Side-chain replacements in a minibinder against a ferritin/DPS domain-containing protein

The starting design is a helical minibinder of 66 residues that sits on a ferritin/DPS domain-containing protein, mainly through its second and third helices and the loop between them.

Target sequence: MYVVKSPLSDADLKTVSEALQGALVDLVDLALVAKQIHWNVVGPRFRSVHLQLDELVGTARTHSDTVAERASALGVSPDGRAATVAVGSGIDVTPEGWVDDTTAVQTVVDALGAVIGRMRERIAASGEPDPVSQDIFIQITADLEKQHWMFQAENG

Starting design: GPLSPAEIEREFEALRAEIRRAVAASSGEKGRRLRRVLEAGEAVMDRRLPSQLSLRKLRLFFERAQ

The predicted pose of the binder on its target:
Amino acid sequence: MYVVKSPLSDADLKTVSEALQGALVDLVDLALVAKQIHWNVVGPRFRSVHLQLDELVGTARTHSDTVAERASALGVSPDGRAATVAVGSGIDVTPEGWVDDTTAVQTVVDALGAVIGRMRERIAASGEPDPVSQDIFIQITADLEKQHWMFQAENG
Amino acid sequence: GPLSPAEIEREFEALRAEIRRAVAASSGEKGRRLRRVLEAGEAVMDRRLPSQLSLRKLRLFFERAQ
Repeated sequence: MYVVKSPLSDADLKTVSEALQGALVDLVDLALVAKQIHWNVVGPRFRSVHLQLDELVGTARTHSDTVAERASALGVSPDGRAATVAVGSGIDVTPEGWVDDTTAVQTVVDALGAVIGRMRERIAASGEPDPVSQDIFIQITADLEKQHWMFQAENG
Repeated sequence: GPLSPAEIEREFEALRAEIRRAVAASSGEKGRRLRRVLEAGEAVMDRRLPSQLSLRKLRLFFERAQ
């Protein structure tokens, strides 16, 4: 079934591939949520929130590529298709339409919090099975927690 | 309260079975919409991603497709 053979045991590969796939759908959805709000935000803090959301889109997209390619390198086919992302991600359904800056910031803070919580579970799960994947999750989580702080500060 | 992982899996599988029956009973655009929902549920289950939120989302998408 695998195109590339992994150096991991079957049990370790199962654990790590599930973590990588979960991270992929969360990060793809995070970029979609951030971009949706980027287009729809209005209010006194428009420019700062609008620009900061595009920074988040960039980091989420870069990290999604990293986790997808790690899965491929382990011989596991990643699934980033829209339907898989929509149903599988840990981010709740976001409202459509115009959104004021305060609500926009809170929506992003909540989305980041959900993804970060799930990422920290993946850090814990991946350490023994695959320290290389754990390192990837640690680096992504650090970047997301930085963004989480920055958005929380907008409402502070 | 929150469902256990085993309960989530059982409920998710039960919902997929319901969607499968709706697909079998439909045609045209409705059938295509329902097949997309079924495929999403299958992809999520095959990759062992379902959470309580996934269950709620799949149920919502099923309702919207009908």

Binder residues F12, V44, S54, K57, L58 and F61 gather around V87, which lies in a target helix, while binder A40 and A43 rest on target A83 and T84. Binder K57 hydrogen-bonds to the end of that helix and the following loop. Binder R47, R48 and R56 form salt bridges with target D79, E18 and D92, respectively.

Structures and effects are computed, not measured, each effect reflecting how a structure prediction model rates one interface against another. Every candidate is made from, and compared with, the best design so far, called the parent.

1. S54V and F61E alter binder helix 3, where S54 hydrogen-bonds to the backbone of target V87 and F61 covers target A86 and V87. Predicted affinity decreases sharply, and the model cannot place the binder reliably. Losing a hydroxyl and bringing a charge to a nonpolar patch could each be costly, but their effects are not separated.

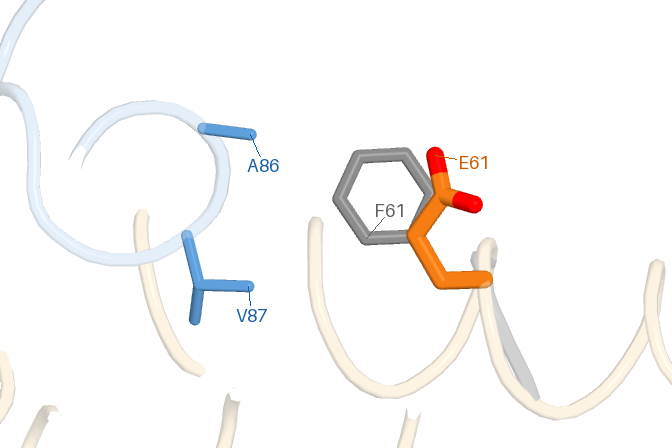
F61E laid onto the parent's pose near target A86 and V87, with the old side chain gray, the new one orange and target residues blue. The close-ups each come from a single predicted structure, whose polar contacts are dashed; the text counts only contacts that most of the models share.

2. L53I replaces a helix 3 leucine that lies against target loop residues G90, I91 and D92. The predicted effect is positive, and this candidate becomes the parent. Isoleucine keeps the contacts with G90 and D92 but gives up I91. Since size and hydrophobicity are essentially unchanged, the gain may come from shape, with a branch close to the backbone fitting this loop better.

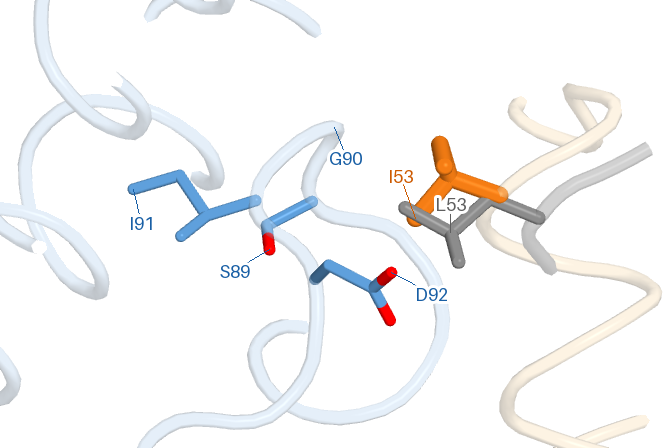
L53I beside target S89, G90, I91 and D92.

3. K57L removes a helix 3 lysine that, in this parent, forms a salt bridge with target D29, touches V87 and V93, and hydrogen-bonds to the S89 side chain and the backbone of A86, S89 and I91. By the model, the candidate is far less likely to bind, and no dependable pose emerges. Leucine has neither charge nor a side-chain donor, so the loss of this polar network is the probable cause.

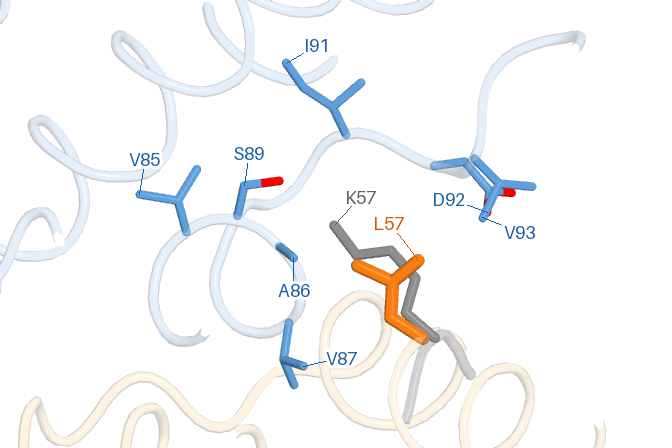
K57L superimposed on the parent's pose, among target residues including A86, V87, S89 and I91.

4. I53M and R56E are combined in helix 3. Binder I53 contacts target G90 and D92, and binder R56 pairs with the same aspartate. The modelled interaction gets weaker. Methionine adds contact with target I91, whereas glutamate finds no stable partner. Exchanging a salt bridge for a like charge near D92 is a plausible cause, although the loss of isoleucine may also matter.

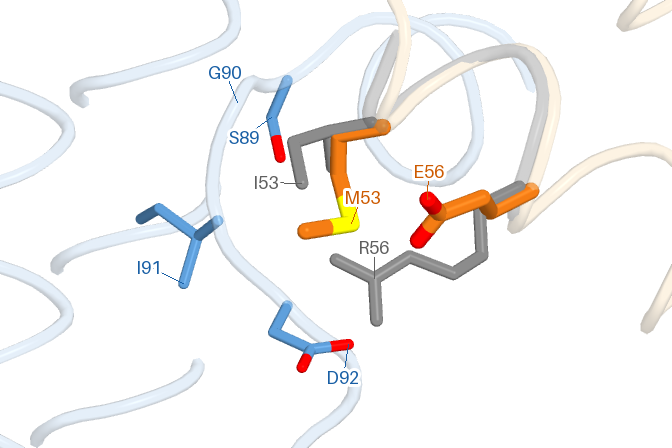
I53M and R56E with the target segment S89 to D92.

5. R48T changes a binder loop arginine that pairs with target E18 and lies near target K14, and S54L replaces the serine bonded to the backbone of target V87. The predicted effect is strongly negative. With no trustworthy pose, new contacts cannot be assigned. Leucine may be too large for the serine's space, and threonine cannot supply the salt bridge.

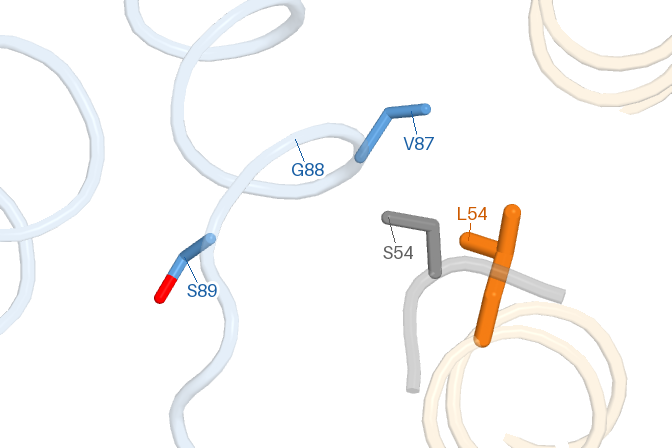
S54L near target V87, G88 and S89.

6. A40V enlarges a helix 2 alanine resting on target A83 and V87, while R48L removes the loop's charged partner for target E18. Predicted affinity falls steeply. Valine keeps the alanine's contacts, and leucine turns to target Q21 and V25. New polar contacts appear, from binder E39 to target R81 and from binder S54 to the target G88 backbone. However, binder F12, K57 and F61 lose contact with target V87, V93 and A86, respectively, suggesting that the pair loosens the packing.

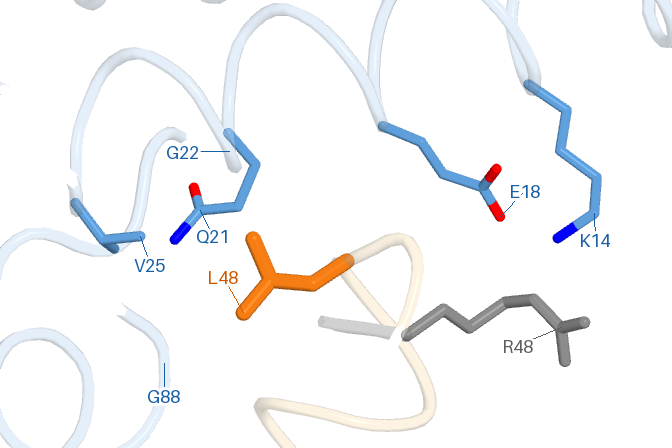
R48L with target residues including K14, E18, Q21 and V25.

7. R47S shortens a helix 2 arginine that touches target Q21 and forms a salt bridge with target D79, close to the positive charge of target R81. The model makes this candidate less likely to bind. Serine only grazes Q21 and no longer reaches D79. Any relief from repulsion by R81 appears to be outweighed by the lost contacts.

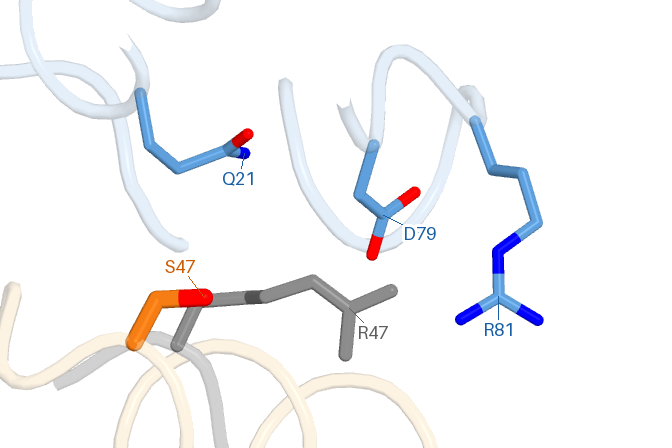
R47S facing target Q21, D79 and R81.

8. A43L and L60F add bulk to helices 2 and 3, where A43 sits on target T84 and L60 just reaches target V93. Predicted affinity decreases. Phenylalanine makes fuller contact with V93, but the new leucine merely skims target R81, A83 and T84, and binder A40 parts from target V87. A larger residue at position 43 may hold helix 2 off the surface, though neither replacement is tested alone.

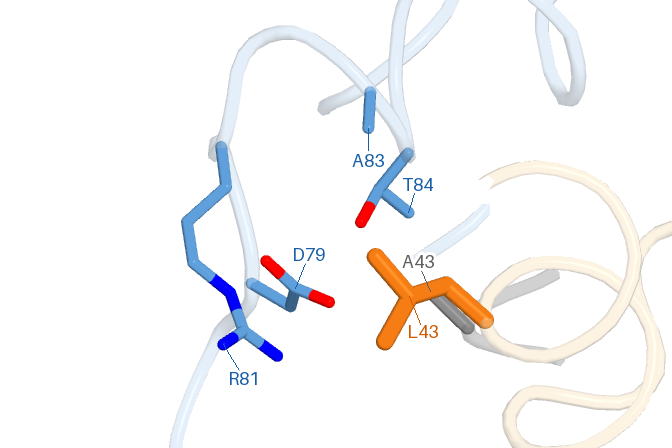
A43L beside target D79, R81, A83 and T84.

9. L58V trims a helix 3 leucine that contacts target V87. The modelled interaction becomes much weaker. Valine still touches V87, but binder F12 loses that residue and binder F61 loses target A86. The longer leucine probably supports the neighbouring aromatic rings as well as making its own contact.

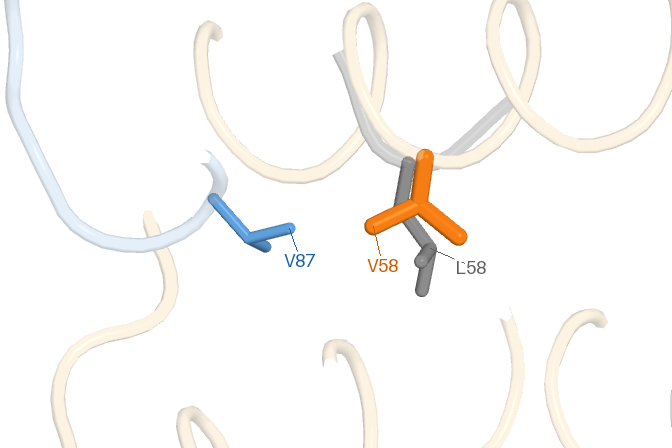
L58V next to target V87.

10. A40F puts a ring where alanine meets target A83 and V87, and R56N replaces the arginine paired with target D92. The effect on predicted affinity is large and negative. The binder shifts, with F40 on target V87 and N56 hydrogen-bonded to D92. Binder R64 gains a salt bridge with target E96, among other new contacts, but binder F12 and V44 both leave V87. The ring may displace helix 2, and the neutral amide may hold D92 less well.

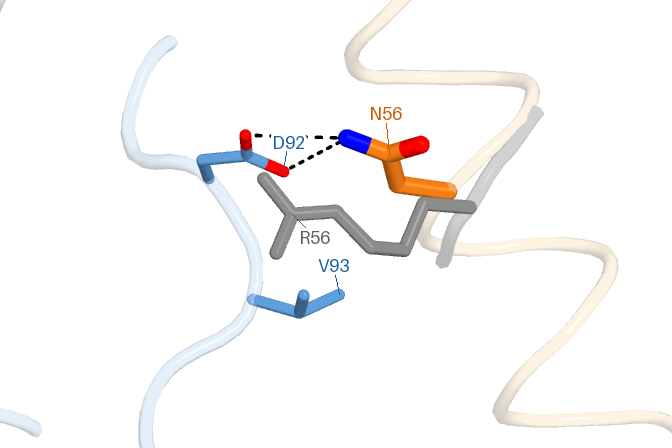
R56N near target D92 and V93, with the parent laid onto the new pose.

11. E11R reverses a helix 1 charge that has no lasting target contact, and R47H replaces the arginine lying against target Q21 and D79, near R81. Predicted affinity increases, and both replacements join L53I in the new parent. Histidine retains Q21 and hydrogen-bonds to D79, while binder R11 has no steady partner on the target. A mostly neutral ring could satisfy D79 without repelling R81, although an indirect contribution from E11R cannot be excluded.

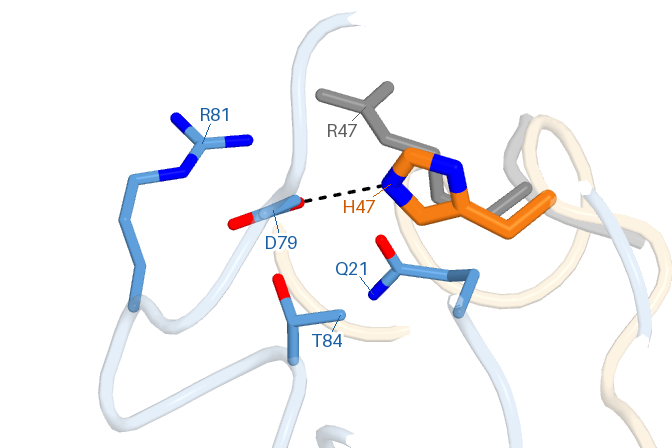
R47H among target Q21, D79, R81 and T84.

12. F12V shrinks the helix 1 residue that reaches target V87, and H47M replaces the histidine contacting target Q21 and D79. Binding is much less likely, according to the model. Valine falls short of the target, methionine keeps only Q21, and binder V44 loses target G88. Both the missing bond to D79 and a gap left by the phenylalanine ring are plausible causes.

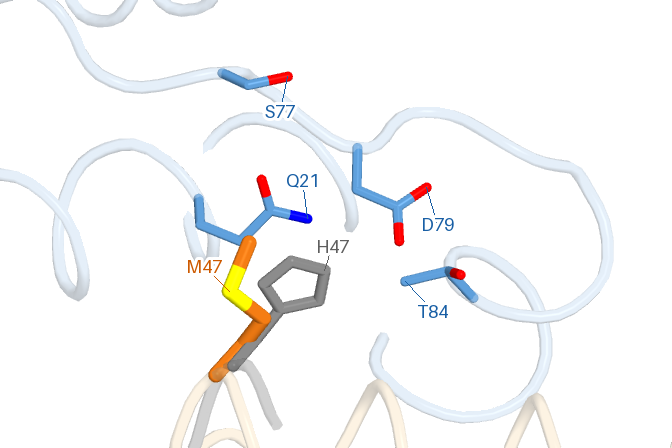
H47M with target Q21, S77, D79 and T84.

13. S51D adds a charge to a binder loop position that brushes target R118, and L58A cuts back the leucine on target V87. The modelled interaction weakens greatly. Aspartate forms a salt bridge with R118, but alanine scarcely reaches V87, and binder F12, V44 and L49 lose target V87, G88 and Q21, respectively. The resemblance to candidate 9 points to position 58, while the separate effect of S51D remains unknown.

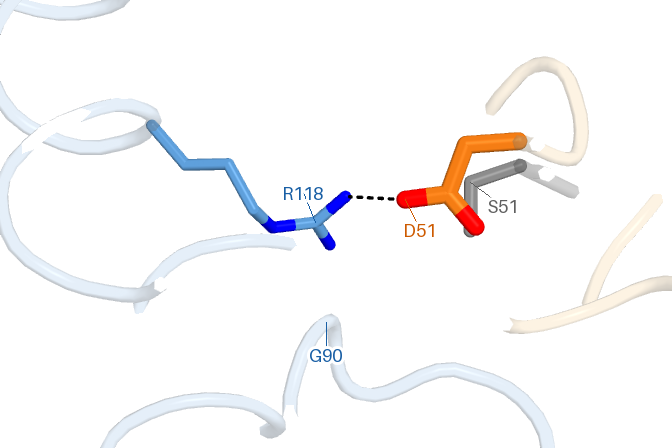
S51D near target G90 and R118.

14. A40W and I53H introduce rings at two sites, the alanine on target A83 and V87 and the isoleucine on target G90 and D92. Predicted affinity drops markedly, and the model settles on no convincing arrangement. Tryptophan probably crowds the target helix, consistent with the other candidates that enlarge position 40, but each of these also carries a second replacement.

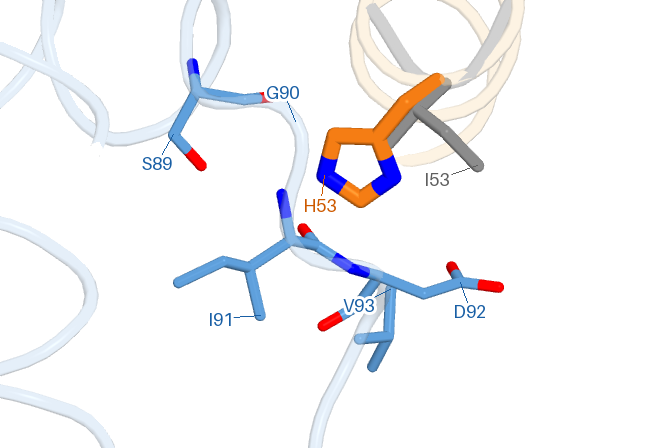
I53H overlaid on the parent's pose, beside target S89 to V93.

15. I53W alone replaces the isoleucine that contacts target G90 and D92. The predicted effect is negative by a wide margin. Tryptophan spans target G90, I91 and D92, and binder R64 gains a salt bridge with target E96. These contacts do not explain the result, though so large a ring may fit the loop only with strain.

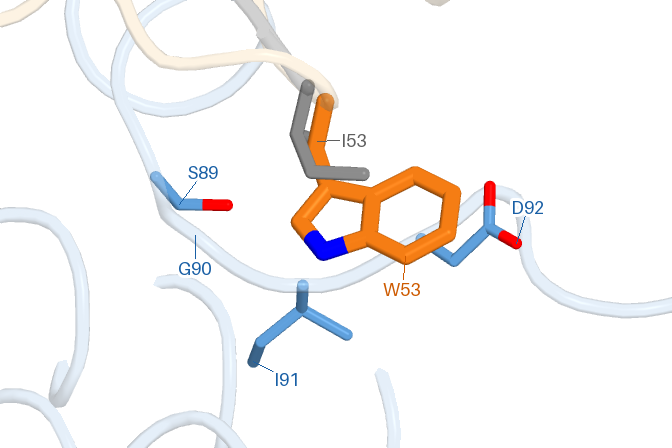
I53W against target S89, G90, I91 and D92.

16. H47R and I53L restore two starting residues, replacing the histidine bonded to target D79 and the isoleucine on target G90 and D92. The model finds this candidate far less likely to bind. Leucine keeps the same partners. Arginine touches target Q21 but now bonds to the backbone of target S77 instead of engaging D79. That loss may add to a poorer fit at position 53.

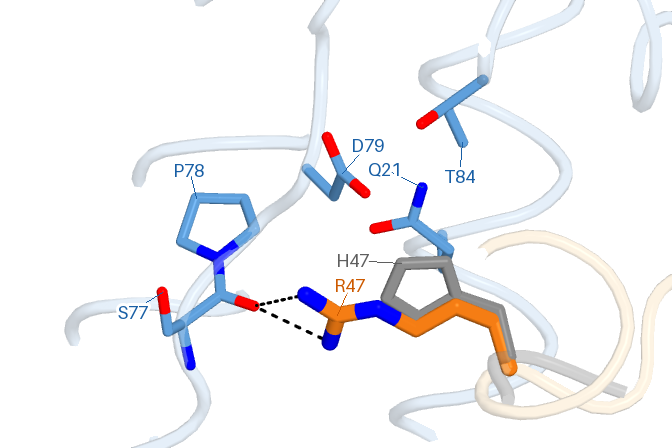
H47R with target Q21, S77, P78, D79 and T84.

17. F61L exchanges the helix 3 ring covering target A86 and V87 for a smaller aliphatic side chain. A weaker modelled interaction results. Leucine leaves A86 and makes only marginal contact with V87, suggesting that this patch needs the reach and broad face of phenylalanine as well as its hydrophobicity.

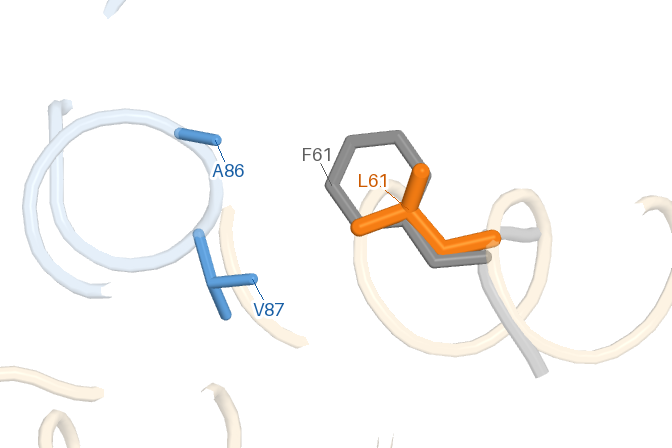
F61L beside target A86 and V87.

18. I53L returns leucine to the position on target G90 and D92, this time with binder H47 retained. Predicted affinity decreases. Leucine adds target I91, but binder S54 loses its hydrogen bond to target V87 and binder K57 loses target V93. The result agrees with candidate 2, and the larger decline in candidate 16 suggests that H47R carries a cost of its own.

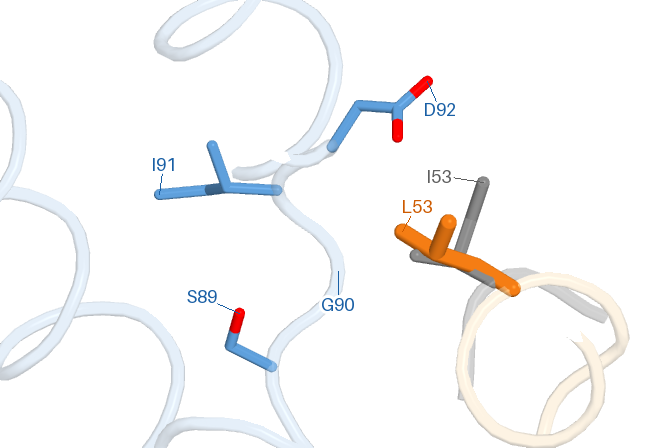
I53L along target residues S89 to D92.

19. R10E reverses a charge in helix 1, and P50M replaces a proline in the binder loop. Neither original residue consistently touches the target. The modelled interaction gets stronger, and both replacements are kept. The new side chains also lack steady target contacts, while binder F12 loses target V87, binder L49 loses target Q21, and binder S54 loses its hydrogen bond. The contacts do not account for the gain, which might reflect altered charge balance or loop flexibility within the binder.

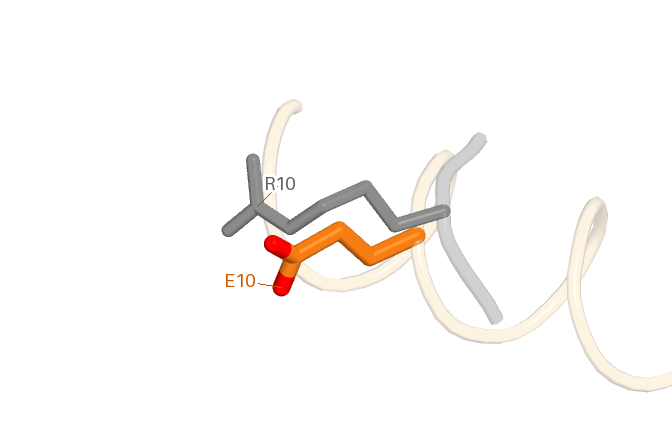
R10E, with no target residue close enough to be drawn.

The best design overall is candidate 19, which carries R10E, E11R, R47H, P50M and L53I. Its interface is predicted with confidence, and by the model it is far more likely to bind than the starting design.

Final design: GPLSPAEIEERFEALRAEIRRAVAASSGEKGRRLRRVLEAGEAVMDHRLMSQISLRKLRLFFERAQ

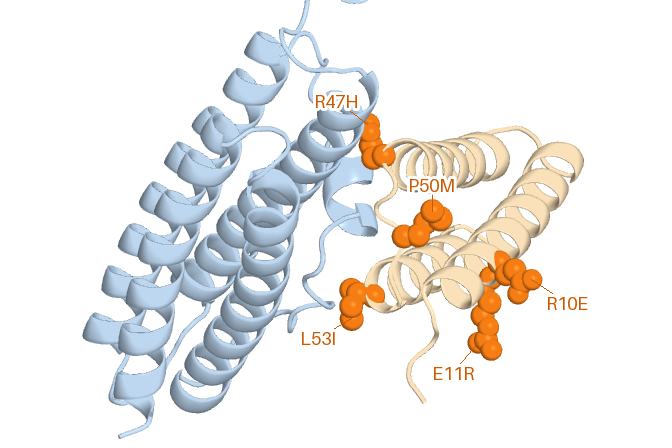
The final complex, with the target pale blue, the binder pale orange and side chains that differ from the start shown as orange spheres.

The predictions favor a binder that encloses target V87 and its neighbours with closely fitted, mostly nonpolar side chains. On the binder, V44, L58 and F61 supply much of this surface, and shortening either of the last two is unfavorable on its own. Small residues appear to suit binder positions 40, 43 and 54, although that evidence comes only from paired replacements.

Along the adjoining target loop, the model favors lysine at binder position 57 for its hydrogen bonds, and isoleucine at 53 over leucine or tryptophan. Binder R56, paired with target D92, and binder R48, against target E18, seem worth keeping, though neither is varied alone. Position 47 appears to need a polar side chain that reaches target D79, with histidine the best of those tried. The replacements at 10, 11 and 50 accompany predicted gains but have no evident interface role.

The predictions argue against adding bulk where helix 2 meets the target helix, thinning the packing around target V87, or removing the polar partners of the target's loops. Extra contacts or salt bridges at the rim do not rescue the candidates that disturb this fit.